# A nanobody against a MerR-type helix-turn-helix protein

The surface this nanobody covers is mostly helical, with adjoining loops, and mixes hydrophobic side chains with acidic ones. It belongs to an HTH MerR-type domain-containing protein from Bacillota.

Target sequence: MLTIREVTELTGIAASTLRYYEKEGLLPHVKRNETGKRLYDDEDLSWIHFVTALRATGMPIAQIQKYVYLYKEGDSTIAERKMMMLHHKKEIEKSIRELYFNLDKINYKLALYDVLESQIERTNIKI

Starting nanobody, 124 residues: QVKLEESGGGSVQTGGSLRLTCAASGRTNSLITMGWFRQAPGKEREFVSGIGETGFYIGYADSVKGRFTISRDNAKNTVDLQMNSLKPEDTAIYYCAALPFYVKRWKEEYFLYWGQGTQVTVSS

Modelled complex:
Amino acid sequence: MLTIREVTELTGIAASTLRYYEKEGLLPHVKRNETGKRLYDDEDLSWIHFVTALRATGMPIAQIQKYVYLYKEGDSTIAERKMMMLHHKKEIEKSIRELYFNLDKINYKLALYDVLESQIERTNIKI
Amino acid sequence: QVKLEESGGGSVQTGGSLRLTCAASGRTNSLITMGWFRQAPGKEREFVSGIGETGFYIGYADSVKGRFTISRDNAKNTVDLQMNSLKPEDTAIYYCAALPFYVKRWKEEYFLYWGQGTQVTVSS
């Protein structure tokens, strides 16, 4: 079992973020010791990584809360949980396509600047 | 995406020791659970030992408890298996395996990434 400080050191995830995850009900298994300090095991760290990935890819907190609620209901909700992940996968794929489109705009600009730099270098001495 | 490479295999007499190392490369920040499996000639591949991200969640097959020790170095992205008091029954190809999730059971079908294996031979 690790303390919140040890988890922060191991994962690089801020302690305030970990407290927020617990407060919002996103971590189903977090335990406390006799003095009330949070204790994290390997399952808790796996949940922390998963929730962090869902947030980083744009899943709203309310949807993550729904997923955790369904998880706690047990195996009867596996199909619904799968459908949530399939939908989110499609949203991620859409975001990837949009990033590629925007990257093409940046690449065009870089190519333009390569041409302009070579023109400046060629004439730099005389201008 | 993730590459696992085993080393440290070889031949040893009964009662000897070997240390296996699994080196992970690539997208190693997703390797939550790591472990060792082995396959003796004519047998199905079986679980040997596993270790979680914290290094405190550890499993051993009953046949190796007290003789084998698994350890993990997250900074080096390595997992080691110290094998002591080796027996002829330990002769097998040893495979490193990993997955990006916590598991409650050390089942072969849960592991996504596999090394090519290293031969361990224990002679009488």

All structures and binding effects described here are predictions, and none has been measured. Numbering runs sequentially along each chain, without an antibody scheme.

In the starting model, the nanobody's CDR2 gathers around target Asp42: Glu53 and Thr54 hydrogen-bond to it, and Tyr57 rests against it. Ile32 of CDR1 meets target His49, while Tyr102 of CDR3 lies across target Asp42 and Glu43. Each variant mutates the parent sequence, meaning the best nanobody so far.

## 1. Thr54 to Arg and Tyr102 to Asn

For this variant, predicted affinity declines sharply. In the parent, Thr54 hydrogen-bonds to target Asp42 through both side chain and backbone. Arginine might seem to suit an acidic neighbour, but it probably cannot reproduce that short-range geometry, and Asn102 gives up an aromatic ring. The variant has no reliable pose, so either mutation could be responsible.

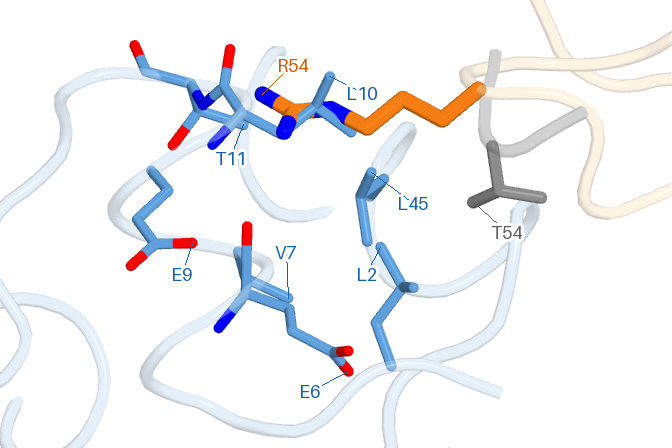
Thr54 to Arg overlaid on the parent's pose, with the old side chain gray, the new one orange, and target residues including Leu2, Leu10 and Leu45 blue. These views use one predicted model apiece and draw its polar contacts as dashes; the description keeps to bonds found in a majority of the models.

## 2. Gly52 to Trp and Lys104 to Arg

For this pair, the model expects binding to fall steeply. Gly52 and Lys104 only graze target Asp42 and Glu43, respectively, and the mutated nanobody cannot be placed with confidence. Arginine preserves the charge, so the likelier cause is tryptophan's bulk where there was no side chain.

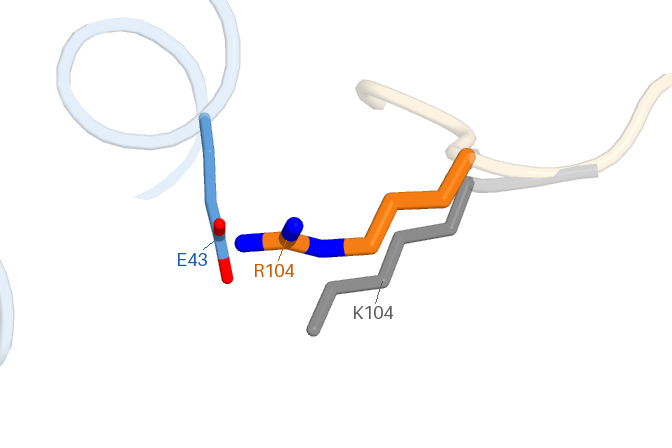
Lys104 to Arg overlaid on the parent's pose, beside target Glu43.

## 3. Gly52 to Ile and Tyr57 to Ser

Following these mutations, predicted binding is greatly reduced. Both original residues border target Asp42, and no dependable pose emerges for their replacements. Branched isoleucine may crowd the loop, while serine removes the ring that lay against the aspartate.

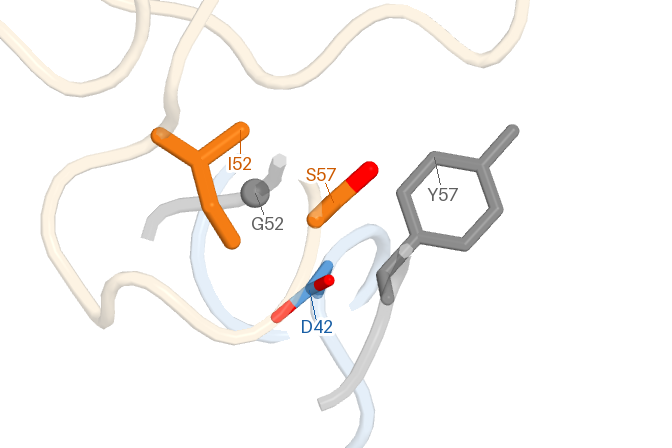
Gly52 to Ile and Tyr57 to Ser, with target Asp42.

## 4. Ile32 to Asp and Phe56 to Asn

For this variant, we'd expect binding to be far weaker than the parent's. Ile32 contacts target His49, and Phe56 contacts target Leu2. Making both polar plausibly costs hydrophobic burial, though the new complex is too uncertain to inspect.

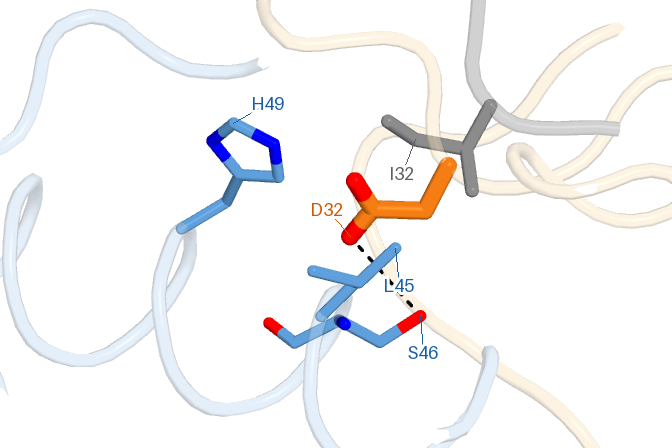
Ile32 to Asp, with target Leu45, Ser46 and His49.

## 5. Glu53 to Lys

Our model estimates that Glu53 to Lys boosts binding. Lysine gives up glutamate's contact and hydrogen bond with target His49, but still lies against Leu10 and Leu45 and keeps the backbone bond to Asp42. Elsewhere, the nanobody's Ile32 shifts from target His49 to Leu45 and Ser46, its Phe101 gains target Phe50, and its Tyr57 leaves Asp42.

Removing a negative charge near an acidic surface, while keeping an aliphatic stem for the leucines, may explain the gain. This becomes the parent sequence.

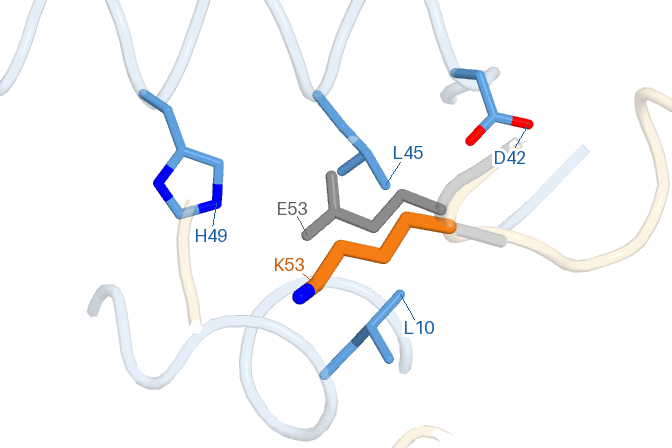
Glu53 to Lys, with target Leu10, Asp42, Leu45 and His49.

## 6. Asn29 to Ser and Gly55 to Ala

Here's what this pair does to the nanobody: it lowers predicted affinity drastically. Asn29 hydrogen-bonds to the backbone of target Thr11, and Gly55 skims target Asp42. Serine may be too short for that bond, and alanine may strain a turn suited to glycine, but there is no trustworthy pose to check either idea.

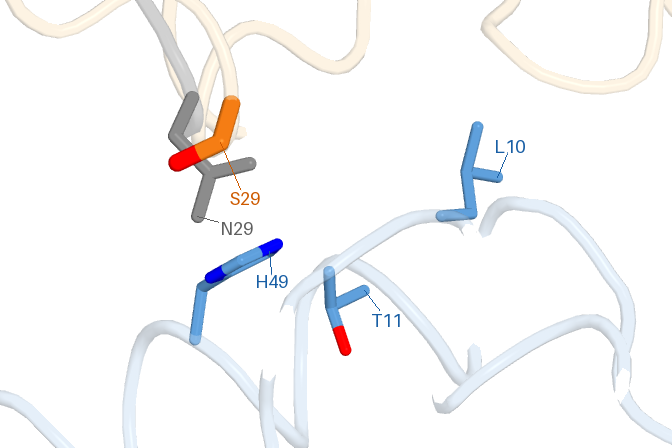
Asn29 to Ser, with target Leu10, Thr11 and His49.

## 7. Phe101 to His and Tyr102 to Lys

For this variant, computed affinity declines. Lys102 preserves tyrosine's contacts with target Asp42 and Glu43, along with the backbone bond to Ser46. His101, however, loses target Phe50 and only brushes Ser46. That suggests lost aromatic packing, although a cost from lysine cannot be excluded.

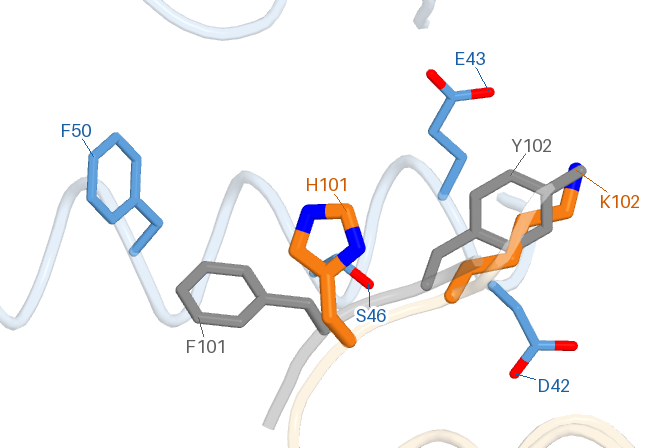
Phe101 to His and Tyr102 to Lys, with target Asp42, Glu43, Ser46 and Phe50.

## 8. Ser30 to Gly and Tyr102 to Phe

For these mutations, the model expects binding to rise. Position 30 stays at the fringe of target His49, and Phe102 keeps tyrosine's contacts with target Asp42, Glu43 and Ser46, so the hydroxyl appears dispensable. The contacts do not explain the gain. Both mutations pass into the parent sequence.

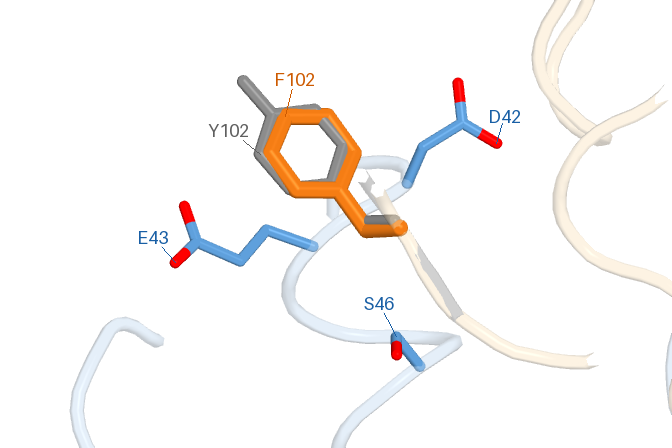
Tyr102 to Phe, with target Asp42, Glu43 and Ser46.

## 9. Phe101 to Trp

Following Phe101 to Trp, modelled binding is reduced. The indole still lies against target Phe50 and adds contact with Ser46, so no missing partner accounts for the drop. Perhaps the larger ring fits less comfortably against the helix.

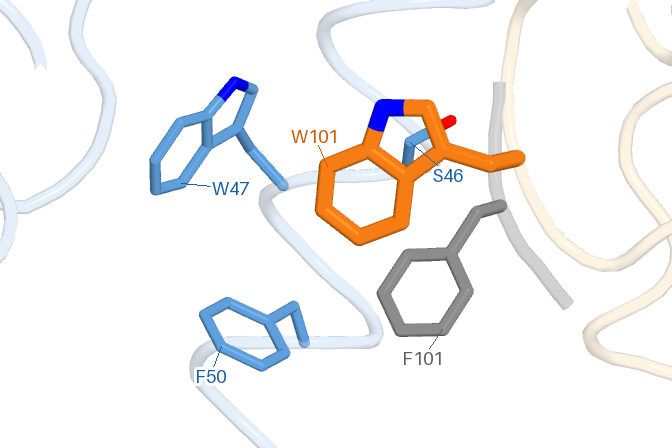
Phe101 to Trp, with target Ser46, Trp47 and Phe50.

## 10. Gly52 to Thr and Phe102 to Tyr

For this variant, we'd expect weaker binding than the parent's. Thr52 gains packing and a hydrogen bond with target Asp42, and position 102 keeps its partners. The nanobody's Phe56 and Tyr57 also pick up target Met1 and Asp42, respectively. These added contacts leave the decline unexplained, though replacing glycine could strain the loop.

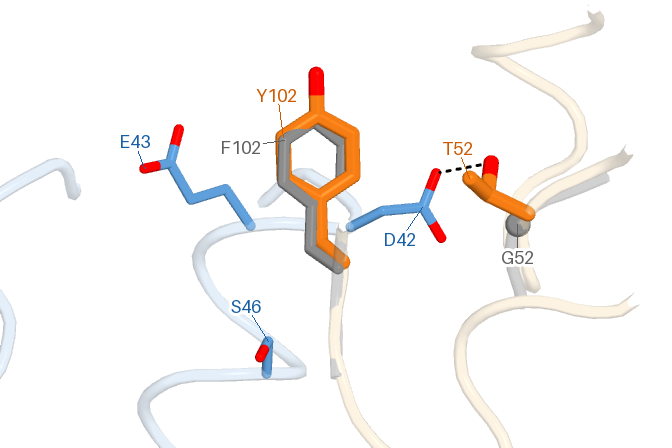
Gly52 to Thr and Phe102 to Tyr, with target Asp42, Glu43 and Ser46.

## 11. Phe101 to Lys

Our model estimates that Phe101 to Lys greatly diminishes binding. Contact with target Phe50 disappears, leaving a glancing touch on Ser46, and a new contact between the nanobody's Phe56 and target Met1 does not compensate. This single mutation isolates position 101, where a flexible, charged chain seems a poor substitute for a phenyl ring.

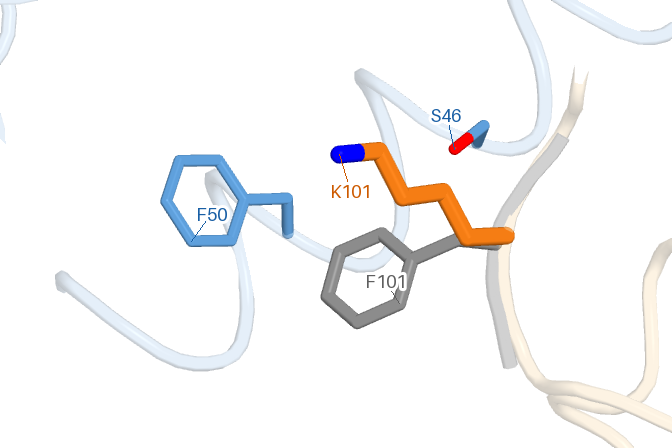
Phe101 to Lys, with target Ser46 and Phe50.

## 12. Lys53 to Met and Phe102 to Tyr

Here's what this pair does: it raises predicted affinity. Met53 keeps target Leu10, Leu45 and the backbone bond to Asp42, and also reaches His49. The nanobody's Ile32 regains target His49 and its Tyr57 regains Asp42, although its Asn29 loses the bond to target Thr11.

An uncharged, flexible side chain should suit this leucine-lined patch. Since contacts at 102 are unchanged, methionine is the likelier contributor, but it is not tested alone. Both mutations are carried forward.

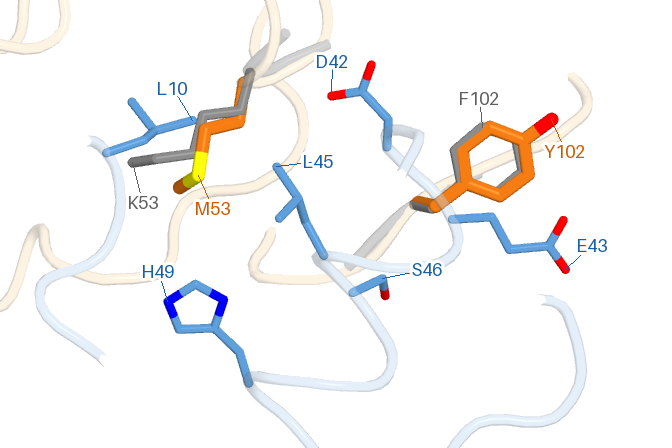
Lys53 to Met and Phe102 to Tyr, with target Leu10, Asp42, Glu43, Leu45, Ser46 and His49.

## 13. Gly30 to Gln and Ile32 to Leu

For this variant, predicted affinity declines. Gln30 settles against target His49, which glycine only skirted, and Leu32 retains target Leu45, Ser46 and His49. Meanwhile the nanobody's Met53 loses His49, so the new arrangement may displace a more useful contact.

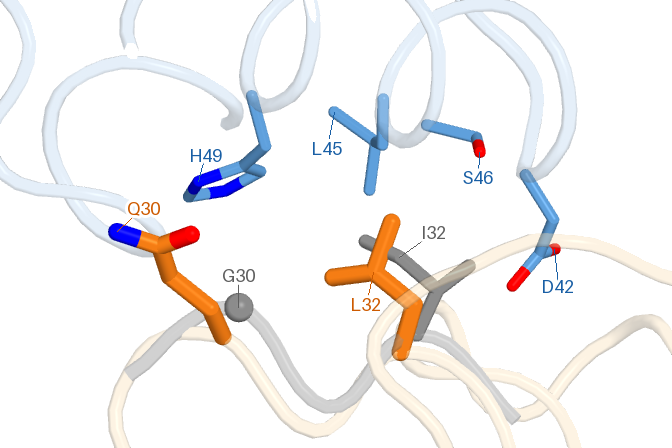
Gly30 to Gln and Ile32 to Leu, with target Asp42, Leu45, Ser46 and His49.

## 14. Asn29 to Ser and Phe101 to Leu

For this pair, the model expects binding to fall a long way. Ser29 loses asparagine's light contacts with target Thr11 and His49. Leu101 misses target Phe50 and scarcely reaches Ser46, and the nanobody's Met53 slips off His49. Hydrophobicity alone may be insufficient at 101, though Ser29 could share the blame.

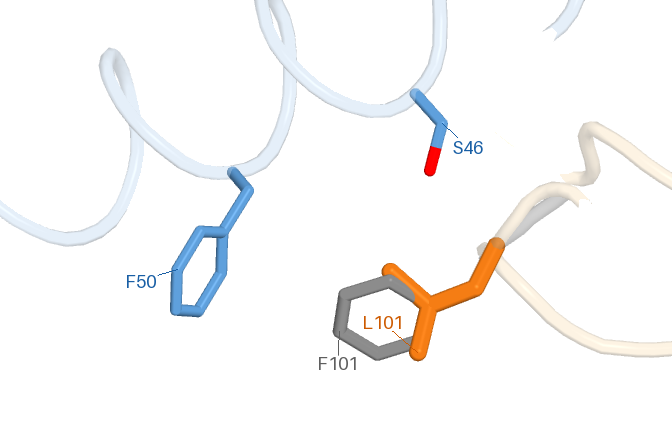
Phe101 to Leu, with target Ser46 and Phe50.

## 15. Thr54 to Leu

Following Thr54 to Leu, computed binding is severely reduced. Leucine keeps target Leu2, Asp42 and Leu45, retains the backbone bond, and adds Asp41, but it cannot make the side-chain hydrogen bond to Asp42. The nanobody's Ile32 and Met53 also lose target His49. Covering a carboxylate while removing its hydroxyl partner is probably costly, and the extra bulk may shift the interface.

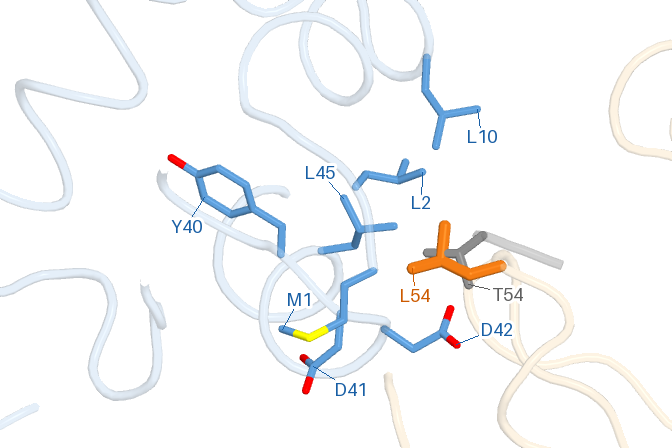
Thr54 to Leu, with target residues including Leu2, Asp41, Asp42 and Leu45.

## The resulting design

The best design overall is variant 12: QVKLEESGGGSVQTGGSLRLTCAASGRTNGLITMGWFRQAPGKEREFVSGIGMTGFYIGYADSVKGRFTISRDNAKNTVDLQMNSLKPEDTAIYYCAALPFYVKRWKEEYFLYWGQGTQVTVSS

It differs from the start by Ser30 to Gly and Glu53 to Met, since position 102 has returned to tyrosine. Its predicted binding is far better than the starting nanobody's, and its interface is modelled with confidence.

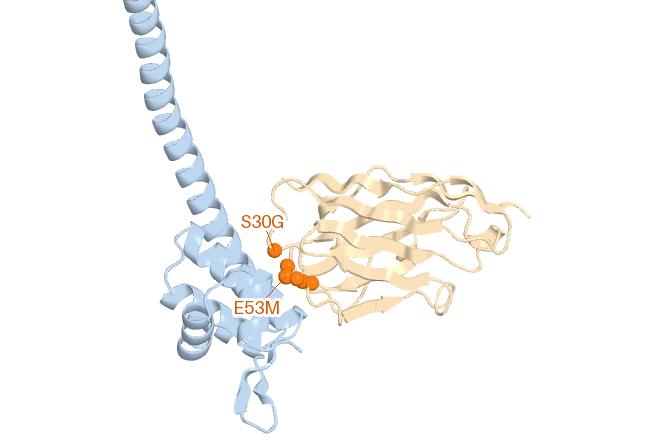
The final complex, with the target pale blue, the nanobody pale orange, and its changed positions, Gly30 and Met53, as orange spheres.

## What this target wants from a binder

The predictions favor a CDR2 fitted closely around target Asp42, with a small hydrogen-bonding side chain at 54, as threonine provides, and Tyr57 alongside. At binder position 53 they favor a long, uncharged chain such as methionine, spanning target Leu10, Leu45 and His49. The binder's Ile32 and framework Asn74 flank that patch.

In CDR3, phenylalanine at 101 is the best partner tried for target Phe50. Position 102 bonds to target Ser46 through its backbone, and both tyrosine and phenylalanine appear there in improved designs.

The clearest things to avoid are leucine at 54 and lysine or tryptophan at 101. The predictions also lean toward keeping Asn29, Ile32 and the glycines at 30, 52 and 55, although that evidence comes entirely from paired mutations.